Side-chain swaps in a minibinder for a plant TPR-like protein

The starting design is a 65-residue minibinder that lays two helices against a largely helical surface of its target, a tetratricopeptide repeat (TPR)-like protein from fabids. All structures and binding effects described here are computed, not measured.

Target: MEKIKCLVPESIKRMVGESSDEDLASTSSTLRYCLLSLPQFQQMIDDLADSDNSLCGKNKKVALELKQKGNESYLTAEYASALASYSQALRVAPMDAVDMNKNLVATLFLNRASLFHKIGFLTESLRDCKRALQISPTYAKAWYRRGKANVDLGNFKDAVNDFNNAKSFELSMDGKRHIETELTIILERQKSTSSKTVQENENCFGHFGKTF

Starting design: MSRRAREARRAAYEFLVAVADILIELNDELLERGRRAGVSREAYQQIARNKETIQQLRSMVESLL

Modelled complex:
């Protein structure tokens, strides 16, 4: 394992060493992106999402049990188990199933989006938020989650739109105030220049990650 | 899964853990520089959040070894 550390490209060490004090946060975000972009990480996520395909057909009771298992795993930071459980729940949930007066499939997409956001898979989080919103266009929490992911991606115009939709559908005054705080934070982050620095360029590890 | 496939997967996961460890160390360097330079609270917190995310990803991969 020490030999693997010695093989990390000098470009990453140079990036850190050449960062100005103004760019430290953006450099940190680039390092995170480089890790997540490794094919080995993408394959792990895909494998977990496809795990346990033994169940066939639709079954609301099983979907609810898997949702609960996913929630428990999420709360205990067992994120691999949570991802697998939510993904299996999505495969078996009837499209019209309802849980606590909400569309079950929409809530499952939102739960998985929250998990993806927690572990830094922001594009996957956005995709699941979009799927939840296609089912439930007035789902304030899904708009809010999408806004948070767009902020972290540096998509500040899209985040403002998402938070405005979240606020318009949010019923509680406390929820509206929380969303307004997020809008203020977006303005602060735009002034700090973080918007240009998260790159979706070629993986910083180059062929090193491909050959491993 | 075959023995060779399991061995390749384990090697890939050990690689991910090793890379994550390096990036955690680099983020600690960035946090120290940020503290010394007096960067904004938001910038410092962003570096801290990135480190936390990488630590969580490391733990996730390690749980599958």
């Amino acid at each position: 394992m020490e030999k693997i550390k010695c093989l990390v490209p000098e470009s990453i060490k140079r990036m850190v060493g050449e960062s100005s004090d103004e760019d430290l946060a953006s450099t940190s975000s680039t390092l995170r992106y480089c890790l997540l972009s490794l094919p080995q990480f993408q394959q792990m996520i895909d494998d977990l999402a496809d795990s346990d395909n033994s169940l066939c057909g639709k079954n609301k009771k099983v979907a609810l049990e898997l949702k609960q298992k996913g929630n428990e795993s999420y709360l205990t930071a067992e994120y691999a188990s949570a991802l697998a459980s939510y993904s299996q729940a999505l495969r078996v949930a009837p499209m019209d199933a309802v849980d606590m007066n909400k569309n079950l499939v929409a809530t499952l997409f939102l739960n998985r989006a929250s998990l993806f956001h927690k572990i830094g898979f922001l594009t996957e989080s956005l995709r699941d938020c979009k799927r939840a919103l296609q089912i439930s266009p007035t789902y304030a929490k899904a708009w809010y989650r999408r806004g948070k992911a767009n902020v972290d991606l540096g998509n500040f115009k899209d985040a403002v739109n998402d938070f405005n939709n979240a606020k318009s559908f949010e019923l509680s005054m406390d929820g509206k105030r929380h969303i307004e705080t997020e809008l203020t934070i977006i303005l602060e982050r735009q002034k700090s220049t973080s918007s240009k620095t998260v790159q979706e360029n070629e993986n910083c590890f180059g062929h090193f990650g491909k050959t491993f | 899964m075959s023995r060779r496939a399991r061995e390749a997967r384990r090697a890939a996961y050990e690689f991910l853990v090793a890379v994550a460890d390096i990036l955690i160390e680099l983020n600690d360097e960035l946090l120290e520089r940020g503290r010394r330079a007096g960067v904004s609270r938001e910038a410092y917190q962003q570096i801290a959040r990135n480190k936390e995310t990488i630590q969580q990803l490391r733990s996730m991969v390690e749980s599958l070894l």

The binder's first helix sets L16, L23 and L26 against hydrophobic target residues, including F41, L35 and V16. Its second brings L57, M60, V61 and L64 to the patch around target F41, M44 and I119. Binder R33 and N50 supply polar contacts.

The first candidate is F15W, on the first helix, where the phenylalanine touches target I4, Q40, F208, G209 and F212. Predicted affinity hardly moves. Tryptophan trades I4 for L38 and keeps the rest, suggesting that either ring suits the site. The swap is set aside.

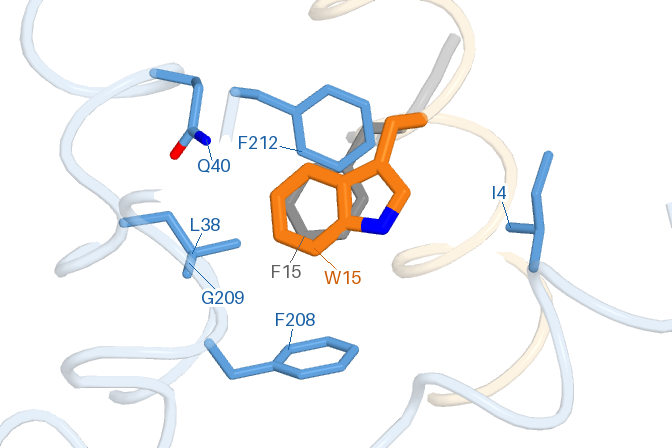
F15W beside target I4, L38, Q40, F208 and F212, with the old side chain gray, the new one orange and target residues blue. Here and below, any dashes link polar atoms that lie close in one sampled model; the discussion ignores those that don't recur across predictions.

Next is Q56D, on the second helix, where glutamine rests against target Y79. The swap yields a binder predicted to grip more firmly. Aspartate keeps Y79 and forms a salt bridge with target K118, as binder E52 now does too. Negative charge beside this lysine probably explains the gain, and Q56D enters the working design.

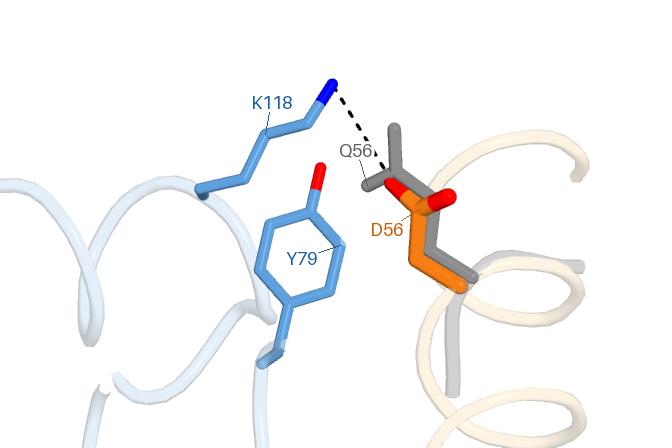
Q56D with target Y79 and K118.

N27F replaces an asparagine that hydrogen-bonds to target S28. Relative to the working design, it is predicted to bind about the same. The ring lies against target S28 and L31, perhaps repaying the lost bond with nonpolar contact. It is not kept.

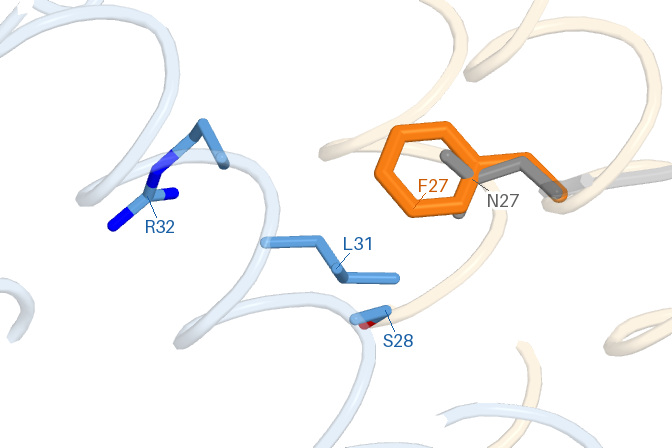
N27F with target S28, L31 and R32.

Q46E alters a second-helix glutamine touching target A25. The computed verdict is inconsequential. Glutamate adds a hydrogen bond to target S29, which may be worth little more than bonding to water. Q46 stays.

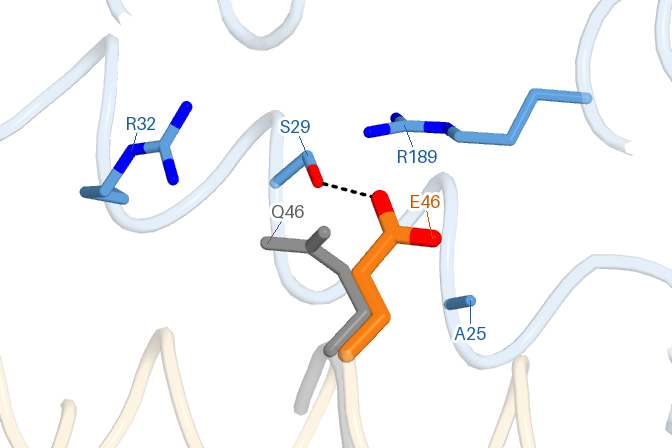
Q46E with target A25, S29 and R32.

L16I, I22W and R33H come together on the first helix. Binder L16 touches target L38, Q40 and F41, and I22 grazes V8. Binder R33 hydrogen-bonds to the target backbone at V16 and S19, pairs with D21 and touches L24. Predicted binding deteriorates sharply, and the candidate is dropped. Tryptophan gains target K5 and I12, but isoleucine loses L38, and histidine exchanges the backbone bonds and salt bridge for a hydrogen bond to D21. Losing arginine's reach is a plausible cause, though no swap is isolated.

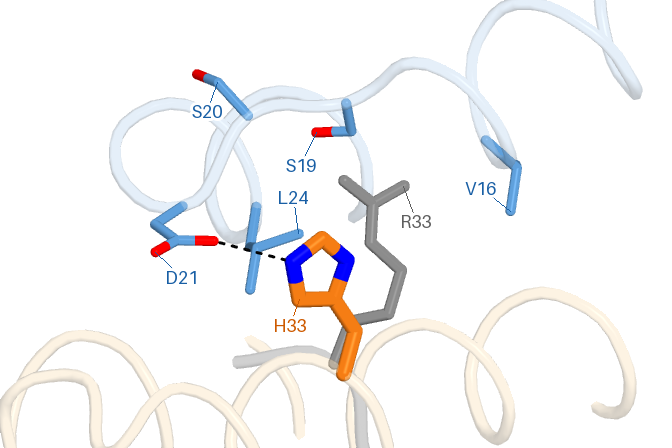
R33H with target V16, S19, D21 and L24.

A11L, D21Y and E42L change binder residues that have no lasting target contact. Predicted affinity moves downward, so none is kept. The new side chains find no partners either, while binder F15 and V19 lose target F208 and F205. The contacts do not explain how these swaps cause the decline.

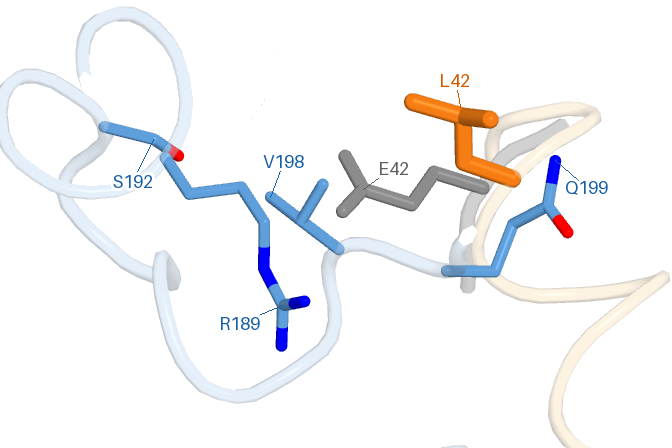
E42L with target R189, S192, V198 and Q199.

The next candidate combines Y13E, I22A and V61F. Binder Y13 touches target M44, I22 grazes V8, and V61 meets F41 and M44. The result is a looser predicted grip, and it is discarded. Glutamate loses M44, alanine touches target I4, and phenylalanine adds L35, while binder L57 and M60 lose target L36 and I119. The missing tyrosine or crowding by the new ring could be responsible.

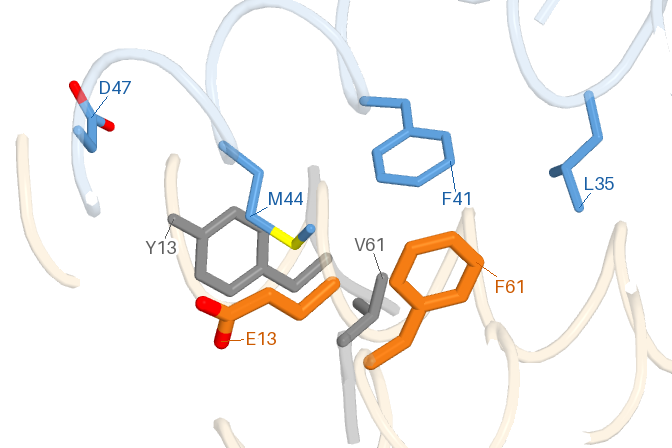
V61F and Y13E with target L35, F41, M44 and D47.

E25M, D56E and L57R follow. Binder E25 has no steady partner, D56 meets target Y79 and K118, and L57 sits against L36, F41 and I119. This candidate is predicted to bind worse and is left behind. Methionine reaches target K5, and E56 keeps the salt bridge, although binder E52 loses its own. Arginine bonds to the target backbone but brings positive charge into a hydrophobic patch near target R32, a likely but unproven cost.

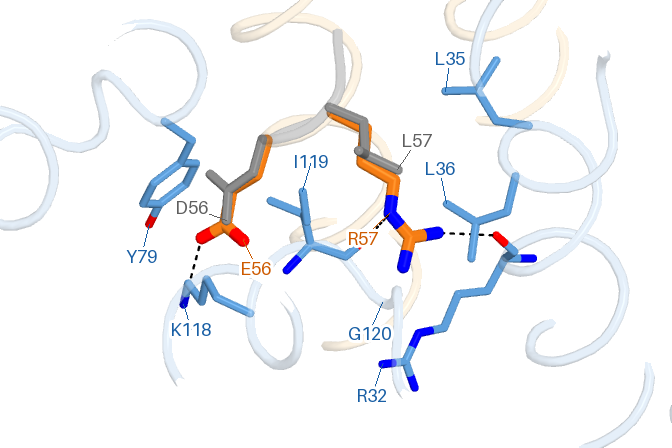
L57R and D56E with target R32, L35, L36, Y79, K118 and I119.

L57A shortens that same leucine, which touches target L36, F41 and I119. The swap is modelled as roughly neutral. Alanine retains only F41, so the leucine's other contacts seem dispensable, or are offset by small gains elsewhere. L57 stays.

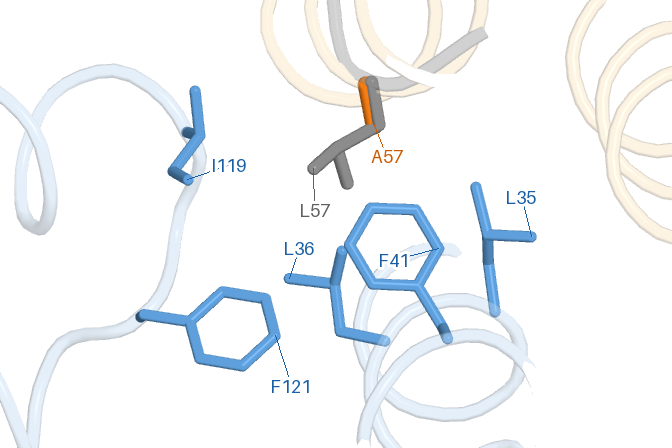
L57A with target L35, L36, F41, I119 and F121.

F15Y, G34F and N50H are applied together. Binder F15 now touches target L38, Q40, F208, G209 and F212, G34 skims L24, and N50 hydrogen-bonds to S28, S29 and R32. Computed binding deteriorates, and the working design stands. Tyrosine holds only target L7 and Q40, phenylalanine leans on L24, and histidine bonds to both serines but not R32. Either the lost aromatic packing or the reduced polar network could account for this.

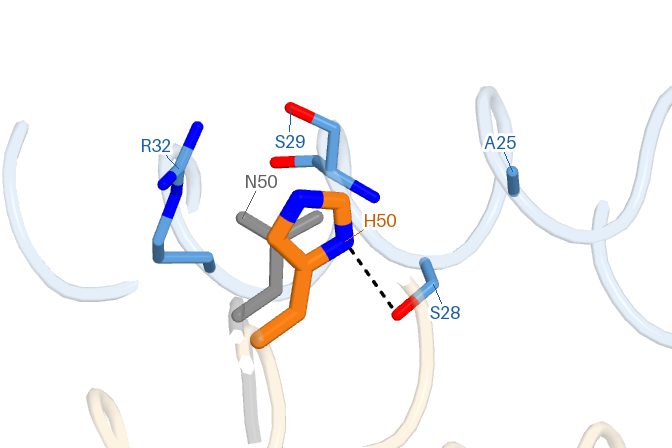
N50H with target A25, S28, S29 and R32.

E14F replaces a first-helix glutamate with no regular target contact. Predicted affinity stays about level. The ring also finds no partner, presumably because it lies too far from the target, and it is not adopted.

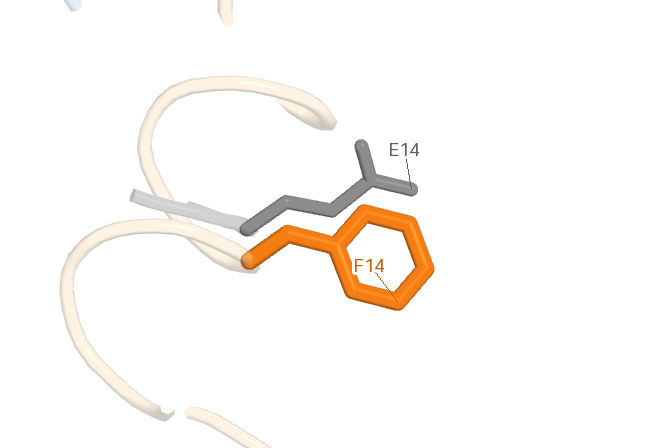
E14F, with no target residue near enough to draw.

L16I, R33F and E52D alter the leucine against target L38, Q40 and F41, the arginine anchored at V16, S19 and D21, and the glutamate paired with K118. Together they give a weaker modelled grip and are dropped. Isoleucine again loses L38, phenylalanine keeps only L24, and the shorter aspartate misses K118. Lost polar bonds are a likely cause, but both candidates that replace R33 also carry L16I, so those effects cannot be separated.

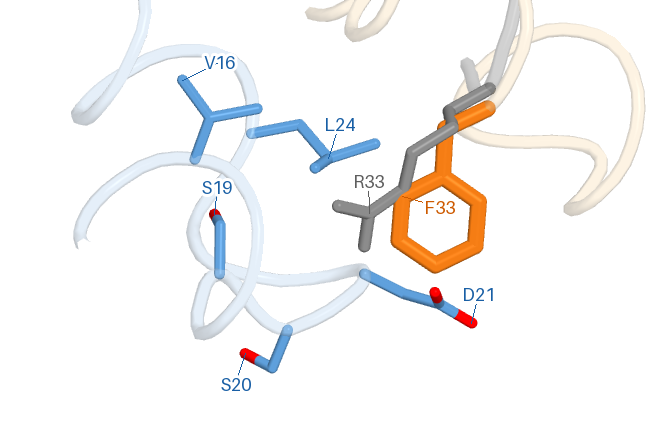
R33F with target V16, S19, D21 and L24.

A43D, L57F and L64V all lie on the second helix. Binder A43 brushes target A25, L57 meets L36, F41 and I119, and L64 touches M44, L48 and A80. The combination is expected to bind worse and is not kept. Aspartate touches A25, phenylalanine contacts F41 and F121, and valine loses its partners, while the E52 bridge to target K118 disappears. Poorer packing along this helix may be the cause.

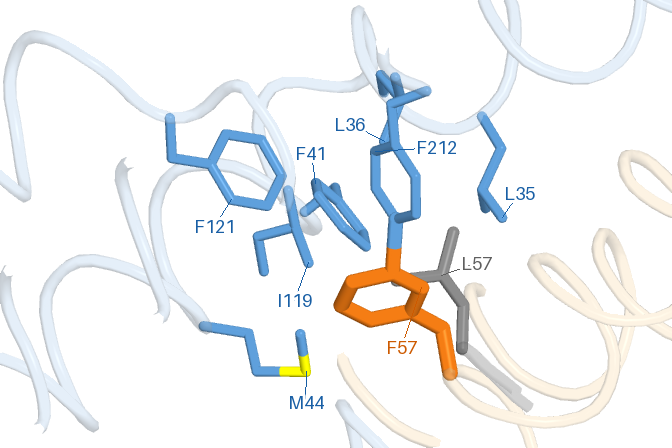
L57F with target L36, F41, I119 and F121.

F15W and N27F return alongside L23G. Binder F15 lies among target L38, Q40, F208, G209 and F212, L23 touches L31, L35 and F205, and N27 bonds to S28. The predicted effect is beneficial, and all three swaps enter the working design. Tryptophan now meets target K5, V8, L38 and Q40 and hydrogen-bonds to the K5 backbone. F27 lies against target S28, L31 and R32, while glycine makes only faint contact. Binder R9 gains a salt bridge, and Y13 a hydrogen bond, with target D47. Since each aromatic swap alone changes little, removing the leucine may let the helix settle differently, but L23G is never tested alone.

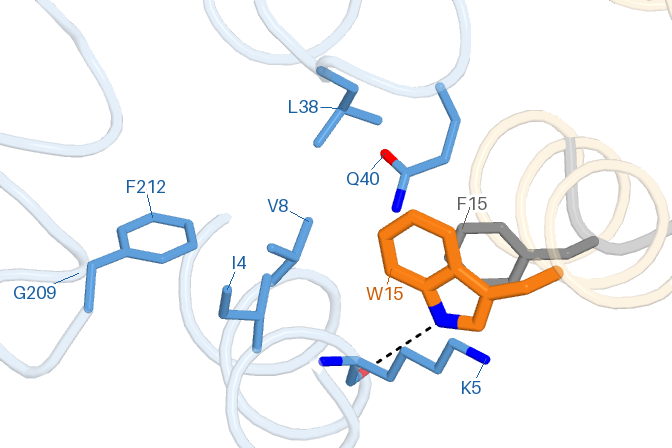
F15W with target K5, V8, L38, Q40 and F212.

Q46E is tried on this new background, where glutamine only brushes target S28 and S29. Predicted binding persists essentially unchanged. Glutamate again touches A25 and bonds to S29, while binder W15 loses target K5 and V8. The added bond again seems to offer little net benefit, and Q46 stays.

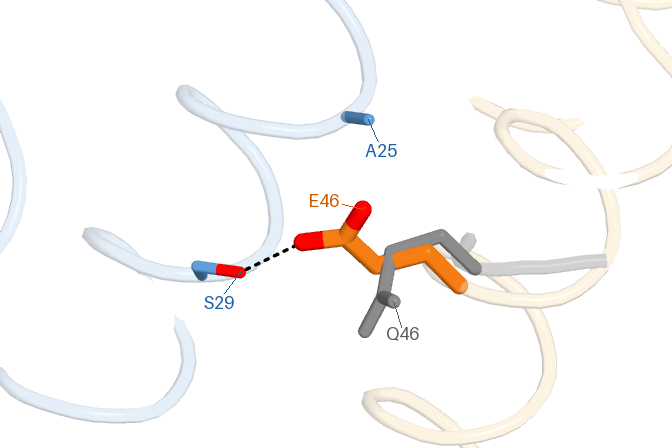
Q46E with target A25 and S29.

G34A adds a methyl group where the first helix skims target L24. Computed affinity scarcely moves. Alanine remains at the edge of L24, probably burying too little surface to matter, and is not kept.

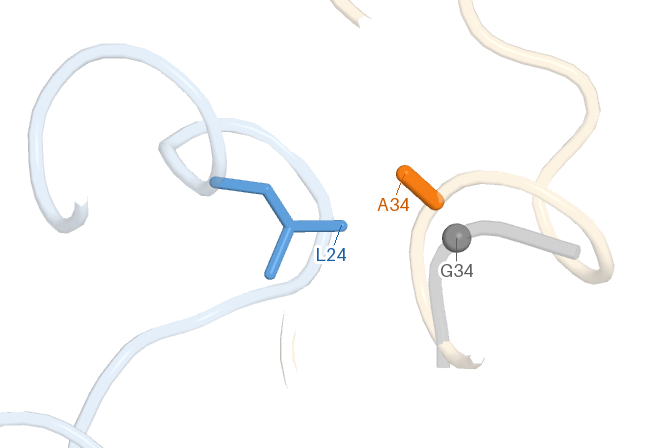
G34A with target L24.

The best design overall carries F15W, L23G, N27F and Q56D, and is predicted to bind better than the start, with a confidently modelled interface.

Final design: MSRRAREARRAAYEWLVAVADIGIELFDELLERGRRAGVSREAYQQIARNKETIQDLRSMVESLL

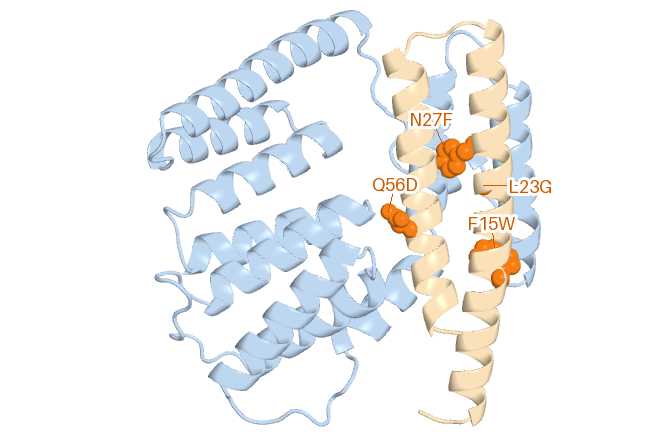
The final complex, with the target pale blue, the binder pale orange and side chains that differ from the start as orange spheres.

For this target, the predictions most clearly favor an acid at binder position 56, joined by glutamate at 52, facing target K118. They also favor aromatics at binder positions 15 and 27 when combined with glycine at 23. Hydrophobic binder residues L16, L26, L30, M60, V61 and L64 cover the target's nonpolar surface, while R33 and N50 supply polar anchors and R9 and Y13 engage target D47. Support for these retained residues comes from modelled contacts and, for some, from combined swaps. Binder position 57 tolerates alanine, but arginine and phenylalanine there appear only in candidates predicted to be weaker. The predictions argue against shortening binder R33 and E52, which reach charged partners, and show no reward for adding bulk where the target is out of reach.